A site that mixes aromatic rings with charged and polar side chains poses an awkward problem: a binder has to cover the greasy surface without stranding charges away from water. Here the site belonged to a nuclear transport factor 2 family protein from Hanstruepera, and the binder was a 90-residue helical miniprotein. All structures and outcomes below were computed, with no affinity ever measured.

Target sequence: MTRILLLVAIIISSTAIGQTDETKNVQAAIDTFFEGFHKGDTVLMKTVMMGKFPTQSTYRNKEGKDIIQTGDSNDLLQAIAKRTADQKWDERLLDYVIKVDGNMASAWTPYEFWFNGNFSHCGVNSFQLFHDNGQWKIVYLIDSRRRSDCEANKG

Starting binder, the initial lead: MVEELEKELEELKRLLKNIKSPEERFELYEQMIKFMVKVMKEIEKAKAALESGGGSGSGSDPLKEELARLRRILERAFDLMFYYFPKIWN

This is the structural model for those sequences.
Amino acid sequence: MTRILLLVAIIISSTAIGQTDETKNVQAAIDTFFEGFHKGDTVLMKTVMMGKFPTQSTYRNKEGKDIIQTGDSNDLLQAIAKRTADQKWDERLLDYVIKVDGNMASAWTPYEFWFNGNFSHCGVNSFQLFHDNGQWKIVYLIDSRRRSDCEANKG
Amino acid sequence: MVEELEKELEELKRLLKNIKSPEERFELYEQMIKFMVKVMKEIEKAKAALESGGGSGSGSDPLKEELARLRRILERAFDLMFYYFPKIWN
């Protein structure tokens, strides 16, 4: 009397495969943006920007009041274009947390900003992106920034 | 030299508190950048002097005190940049 044990392999379908592929493409768009930022290459930066878009930055002032500043991506591009060779702007991304839903994505990137090899500040970038004819493009950027409680200065 | 940089920082701080126009703001931004680059160069000189001179002591070494003062000047300059200028770069 031979008993045959049939082991049924459970195939777990992952719905994250498509999101994982577009996650890499969103990260590549952010990396292109910062490659241009670091090099002073505004043409490269524009390849991953959806025209002119709003930018915002938040911090706590010396009086302890929470502040939000509003500008646009043209202000950033002008600052990049005016940079002289003795200014080395180095935004170091510490992590990427990326969520994709169809043609929209968000990216959460903790960062440190270094100027000529000296620590300036840290914070987090929050990017919003749109999938424009096969290319992920930034449509909004807000950050938080602070000079204390950063990994670089532990303080 | 460090005393002169400390005086320059206090003058820059006074000017930043009393900005009167967008043109003055841009001029002060450029002055702050040049000042910070100057201070960074003095920090590198002091660091190199410590390495070549054999910084063996602690506490009262005049070169270590100079470096500490220069680093404090730079820290204060980064504070002024952070609080007085709109974010133009990340």

Replacements were always in the binder, and each mutant was built on and compared with the current lead.

The first mutant was Phe82→Met/Phe85→Arg. Phe82, on helix 3, lay against target Tyr59, His121 and Arg145 through Arg147, while loop residue Phe85 had no stable partner. The pair was predicted to be deleterious. Met82 kept only the arginines, and Arg85 sat near target Arg145, so lost ring packing and charge repulsion were both plausible causes.

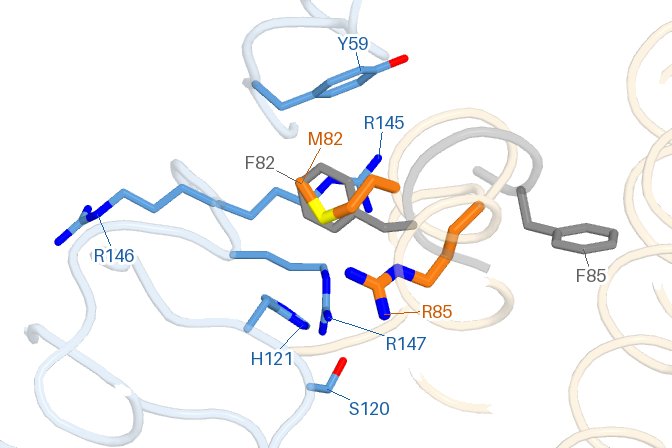
Phe82→Met/Phe85→Arg near target Tyr59, His121 and Arg145, with old side chains gray, new ones orange and target residues blue. Each close-up shows one of several predicted models, with close polar atoms joined by dashes; the discussion ignores those that don't recur across predictions.

Phe78→Tyr/Phe82→Trp enlarged that same Phe82 and its helix neighbour Phe78, which rested on target Phe115, Asn118 and Ser120. The prediction was strongly deleterious. Trp82 retained its partners, but Tyr78 kept only Ser120, and binder Tyr83 lost target Tyr59, Asn61 and Lys62. The larger rings may have unseated the helix.

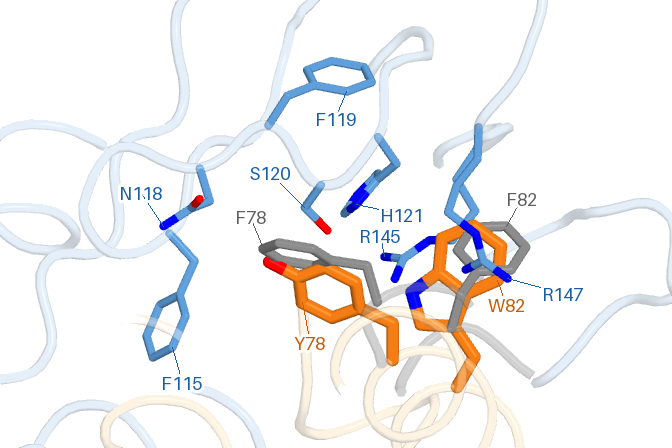
Phe78→Tyr/Phe82→Trp with target Phe115, Ser120, His121 and Arg147.

In Ile33→Phe/Leu74→Gln, the helix 2 isoleucine had touched target Gln87 and Phe115, and the helix 3 leucine had grazed Asn118. This mutant was predicted to be strongly deleterious. Phe33 met target Trp89 and Phe115, and Gln74 hydrogen-bonded to target Arg147. However, binder Asp79 lost its salt bridge to that arginine, and Phe78 left target Phe115 and Asn118, which probably outweighed the gains.

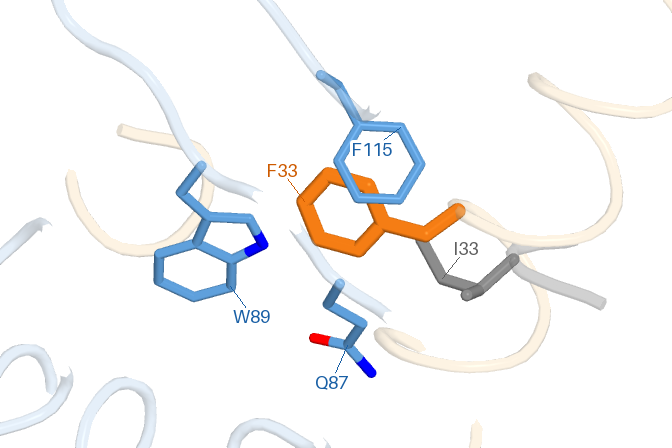
Ile33→Phe beside target Gln87, Trp89 and Phe115.

Glu75→Ser/Asn90→His changed a helix 3 glutamate salt-bridged to target Arg147 and the terminal asparagine, hydrogen-bonded to target Glu91. It came out neutral in the prediction and was not kept. Ser75 hydrogen-bonded to Arg147, while His90 contacted target Phe37 and Tyr111 and hydrogen-bonded to Glu91, Asn125 and, through backbone, His121. Those additions may have offset the lost salt bridge.

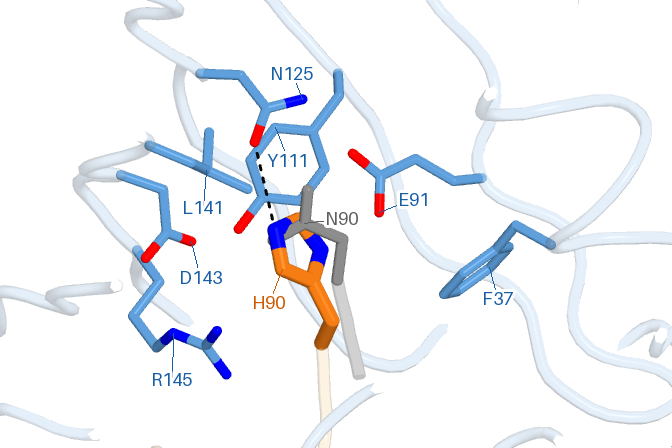
Asn90→His among target Phe37, Glu91, Tyr111 and Asn125.

Phe78→Trp/Asn90→Tyr again altered the ring over target Phe115, Asn118 and Ser120 and the partner of target Glu91. A strongly deleterious effect was predicted. Trp78 lost Asn118, and Tyr90 gave up the hydrogen bond while only brushing the target. Either ring may have been too bulky.

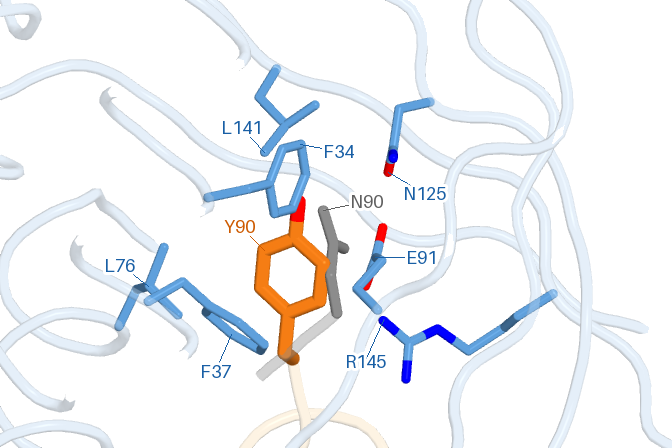
Asn90→Tyr with target Phe34, Phe37, Leu76 and Glu91.

Pro22→Lys/Phe26→Trp lay on helix 2, where Pro22 had no lasting contact and Phe26 leaned on target Lys82. It was predicted to be beneficial and became the current lead. Trp26 spread across target Gln78, Ala79 and Lys82, while Lys22 found no steady partner in this model. The broader indole was the likelier cause, although removing proline could also have affected the helix.

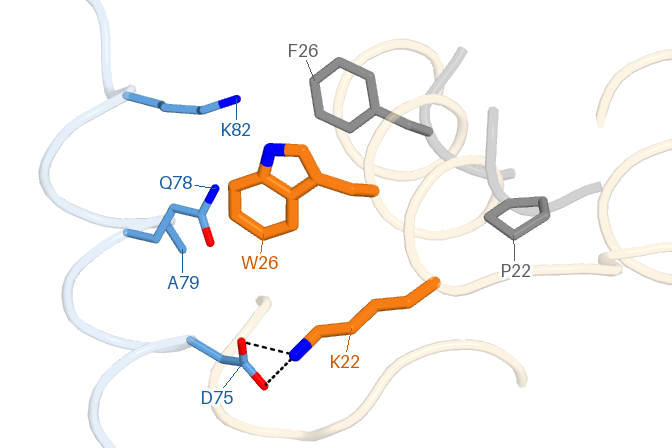
Pro22→Lys/Phe26→Trp near target Asp75, Gln78, Ala79 and Lys82.

Next came Glu23→Lys/Asn90→Met. In the current lead, Glu23 on helix 2 made no stable contact, and Asn90 merely skimmed target Trp89, Phe113 and His121. The predicted effect was beneficial, and both replacements were carried forward. Lys23 stayed unengaged, but Met90 nestled against target Phe34, Phe37, Leu76 and Glu91, with a backbone hydrogen bond to His121. Binder Trp26, Pro86 and Lys87 also gained contacts. A flexible nonpolar side chain probably suited this largely hydrophobic pocket, though it was never tested alone.

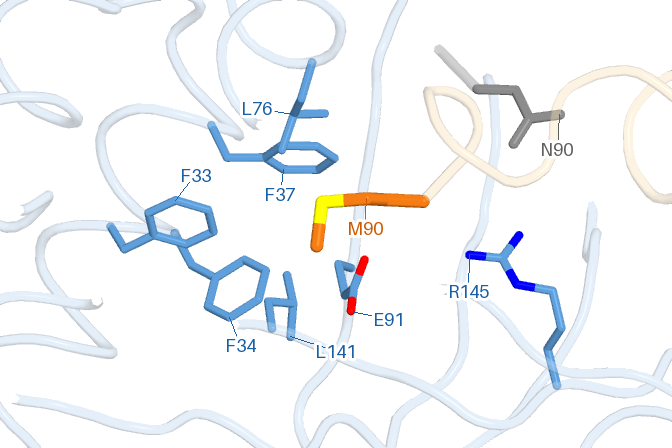
Asn90→Met among target Phe34, Phe37, Leu76 and Glu91, with the old binder overlaid on the new pose.

Leu74→Val/Met90→Glu replaced that pocket methionine and the leucine grazing target Asn118. The model rated it strongly deleterious. Val74 had no steady contact, and Glu90 left the pocket to hover by target Thr70, Gly71 and Asp75. Burying a carboxylate among phenylalanines and beside target Glu91 was presumably too costly.

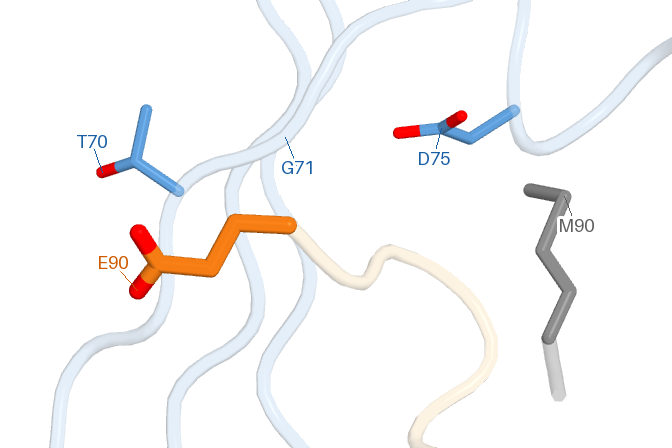
Met90→Glu near target Thr70, Gly71 and Asp75, with the old binder overlaid on the new pose.

Phe78→Glu/Phe82→Tyr revisited the helix 3 rings, one on target Phe115 and the other against Tyr59, His121 and the arginines. It was predicted to be strongly deleterious. Tyr82 kept its packing and added hydrogen bonds to the backbone of target Arg145 and Arg146, whereas Glu78 held only Ser120. Uncovering Phe115 seemed the likelier problem.

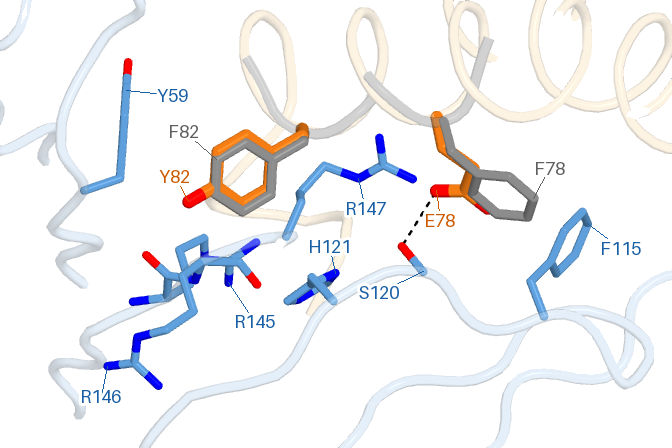
Phe78→Glu/Phe82→Tyr with target Tyr59, Phe115, Ser120 and Arg145.

Lys17→Glu/Trp89→Phe combined a noncontacting helix 1 position with the binder's tail tryptophan, which lay on target Phe113 and Phe115 and hydrogen-bonded to Ser120 and, through backbone, Arg145. The prediction was neutral, leaving the lead unchanged. Phe89 lost both bonds but kept both aromatic partners, suggesting that packing mattered more. A new salt bridge from binder Lys87 to target Asp143 may also have compensated.

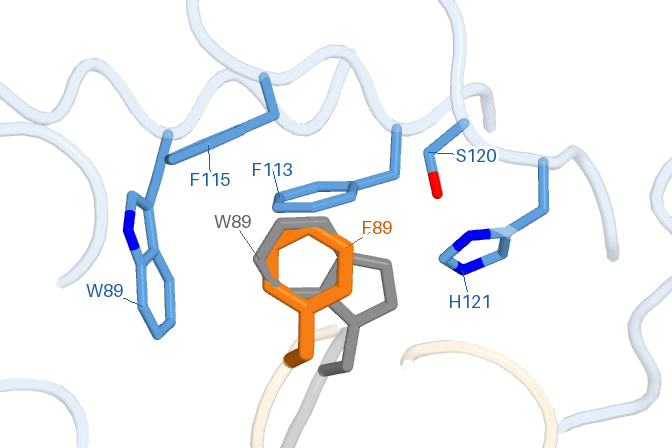
Binder Trp89→Phe beside target Trp89, Phe113 and Phe115.

Ser58→Gly/Trp89→Phe paired the same tail replacement with one at a loop serine lacking target contacts. Predicted to be neutral, it too was set aside. Phe89 again held target Phe113 and Phe115, this time without the Lys87 salt bridge, strengthening the inference that a smaller ring sufficed.

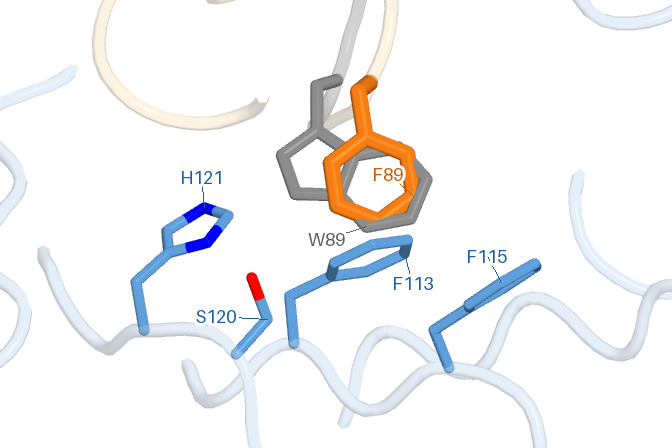
Trp89→Phe with target Phe113, Phe115, Ser120 and His121.

Met40→Leu/Leu74→Tyr involved a helix 2 methionine covering target Phe115, Asn116 and Asn118, plus the leucine at the edge of Asn118. The computed outcome was strongly deleterious. Leu40 lost Asn118 as Tyr74 settled against it, and binder Tyr29 and Pro86 lost contacts farther away. The modest local changes did not explain so large a drop.

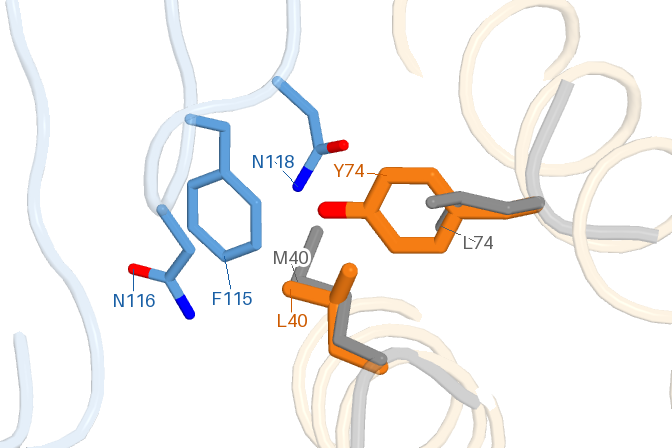
Met40→Leu/Leu74→Tyr around target Phe115, Asn116 and Asn118.

Trp26→Leu/Trp89→Ser exchanged both binder tryptophans, one spanning target Asp75, Gln78, Ala79 and Lys82, the other on Phe113 and Phe115. This was predicted to be strongly deleterious. Leu26 scarcely reached Lys82, and Ser89 had no stable partner. Lost aromatic surface was the likely reason, with each position's share unknown.

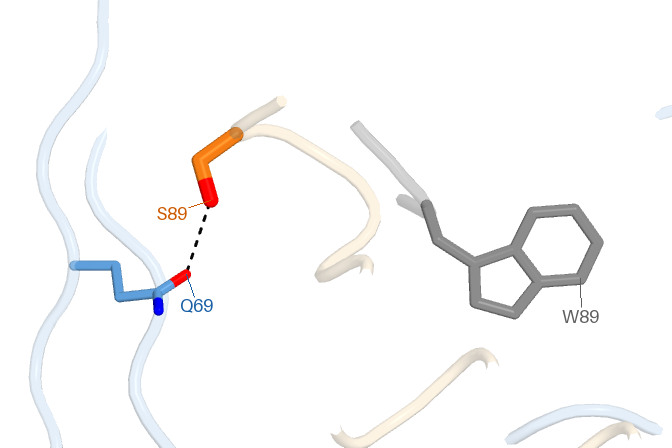
Trp89→Ser with target Gln69, the old binder overlaid on the new pose.

In Met40→Asn/Ile88→Leu, the methionine had covered target Phe115, Asn116 and Asn118, and the tail isoleucine had touched target Asp75 and Ala79. The predicted effect was neutral, so the lead stood. Leu88 kept the same partners, and Asn40 hydrogen-bonded to Asn118, apparently a fair trade for packing.

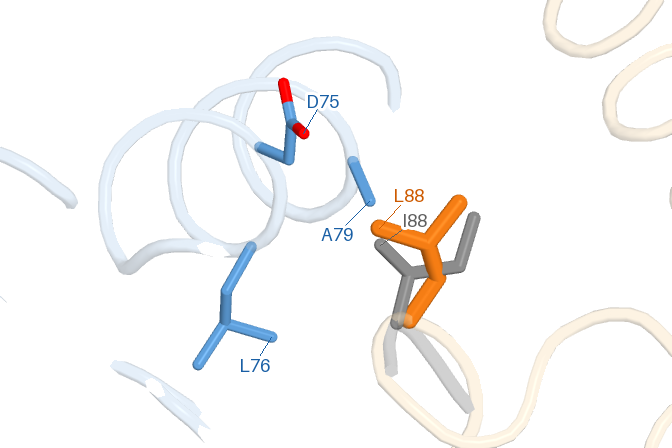
Ile88→Leu beside target Asp75, Leu76 and Ala79.

Leu28→Val/Met40→Asn changed that methionine alongside a helix 2 leucine with no steady target contact. It was also predicted to be neutral and was not adopted. The bond from Asn40 to target Asn118 reappeared. Methionine therefore seemed dispensable, casting suspicion on Tyr74 in the earlier Met40→Leu/Leu74→Tyr mutant.

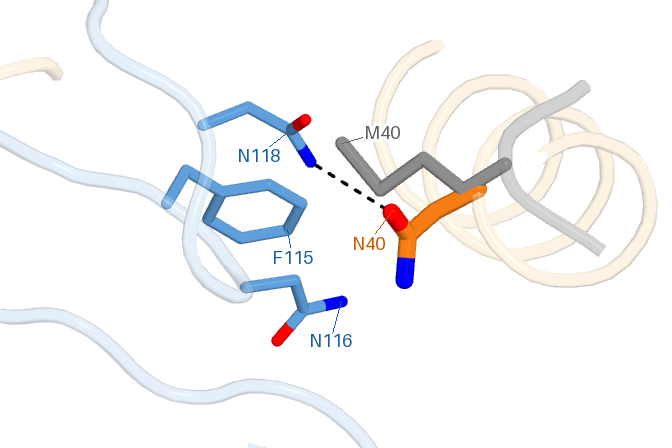
Met40→Asn near target Phe115, Asn116 and Asn118.

Lys87→Phe/Trp89→Phe altered a tail lysine lying along target Gln69, Thr70 and Gly71, and the tryptophan on target Phe113 and Phe115. The prediction was neutral, and the lead stayed. Phe89 kept its aromatic partners, while Phe87 moved onto target Thr55 through Ser57 and Leu141 through Asp143. Contacts lost by binder Tyr29 and Pro86 may have cancelled any gain.

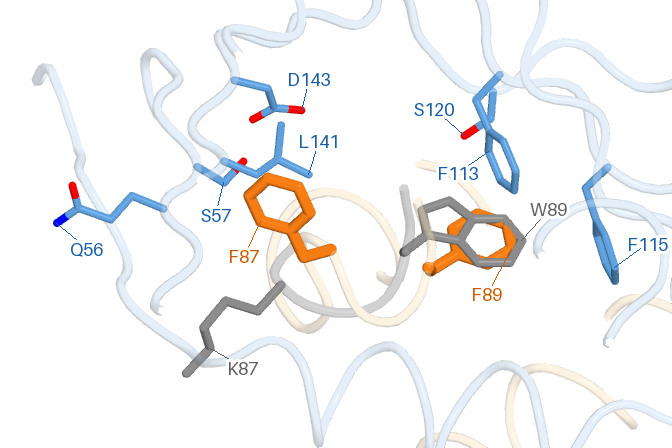
Lys87→Phe/Trp89→Phe with target Ser57, Phe113, Phe115 and Leu141.

The best design overall thus carried Pro22→Lys/Glu23→Lys/Phe26→Trp/Asn90→Met, together predicted to be strongly beneficial relative to the start. Its interface was modelled with confidence and included salt bridges from binder Lys22 and Glu30 to target Asp75 and Lys82, respectively.

Final binder: MVEELEKELEELKRLLKNIKSKKERWELYEQMIKFMVKVMKEIEKAKAALESGGGSGSGSDPLKEELARLRRILERAFDLMFYYFPKIWM

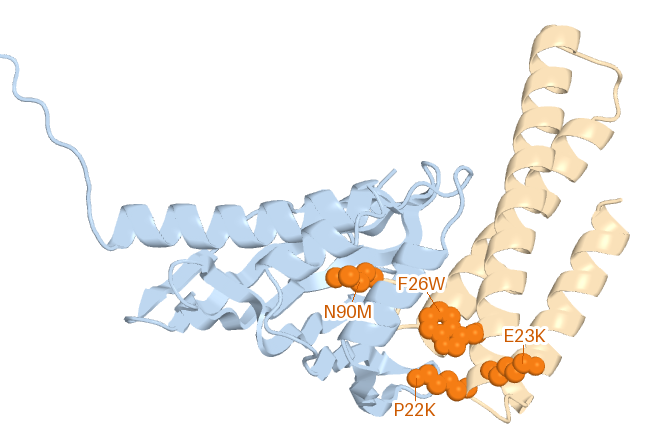
The final complex, with the target pale blue, the binder pale orange and side chains that differ from the start as orange spheres.

For this target, the predictions favored a broad aromatic at binder position 26 against the target helix bearing Ala79, a flexible nonpolar residue at 90 beside target Phe34 and Phe37, and either Trp or Phe at 89 against target Phe113 and Phe115. They also favored keeping binder Phe78, Phe82, Ile33 and Leu74, with Asp79 paired to target Arg147. Binder positions 40, 75, 87 and 88 looked more forgiving. Because replacements came in pairs, these assignments remained inferences. The things to avoid appeared to be acids at 78 or 90, a positive charge at 85, larger rings on helix 3, and stripping the aromatics from 26 and 89 together.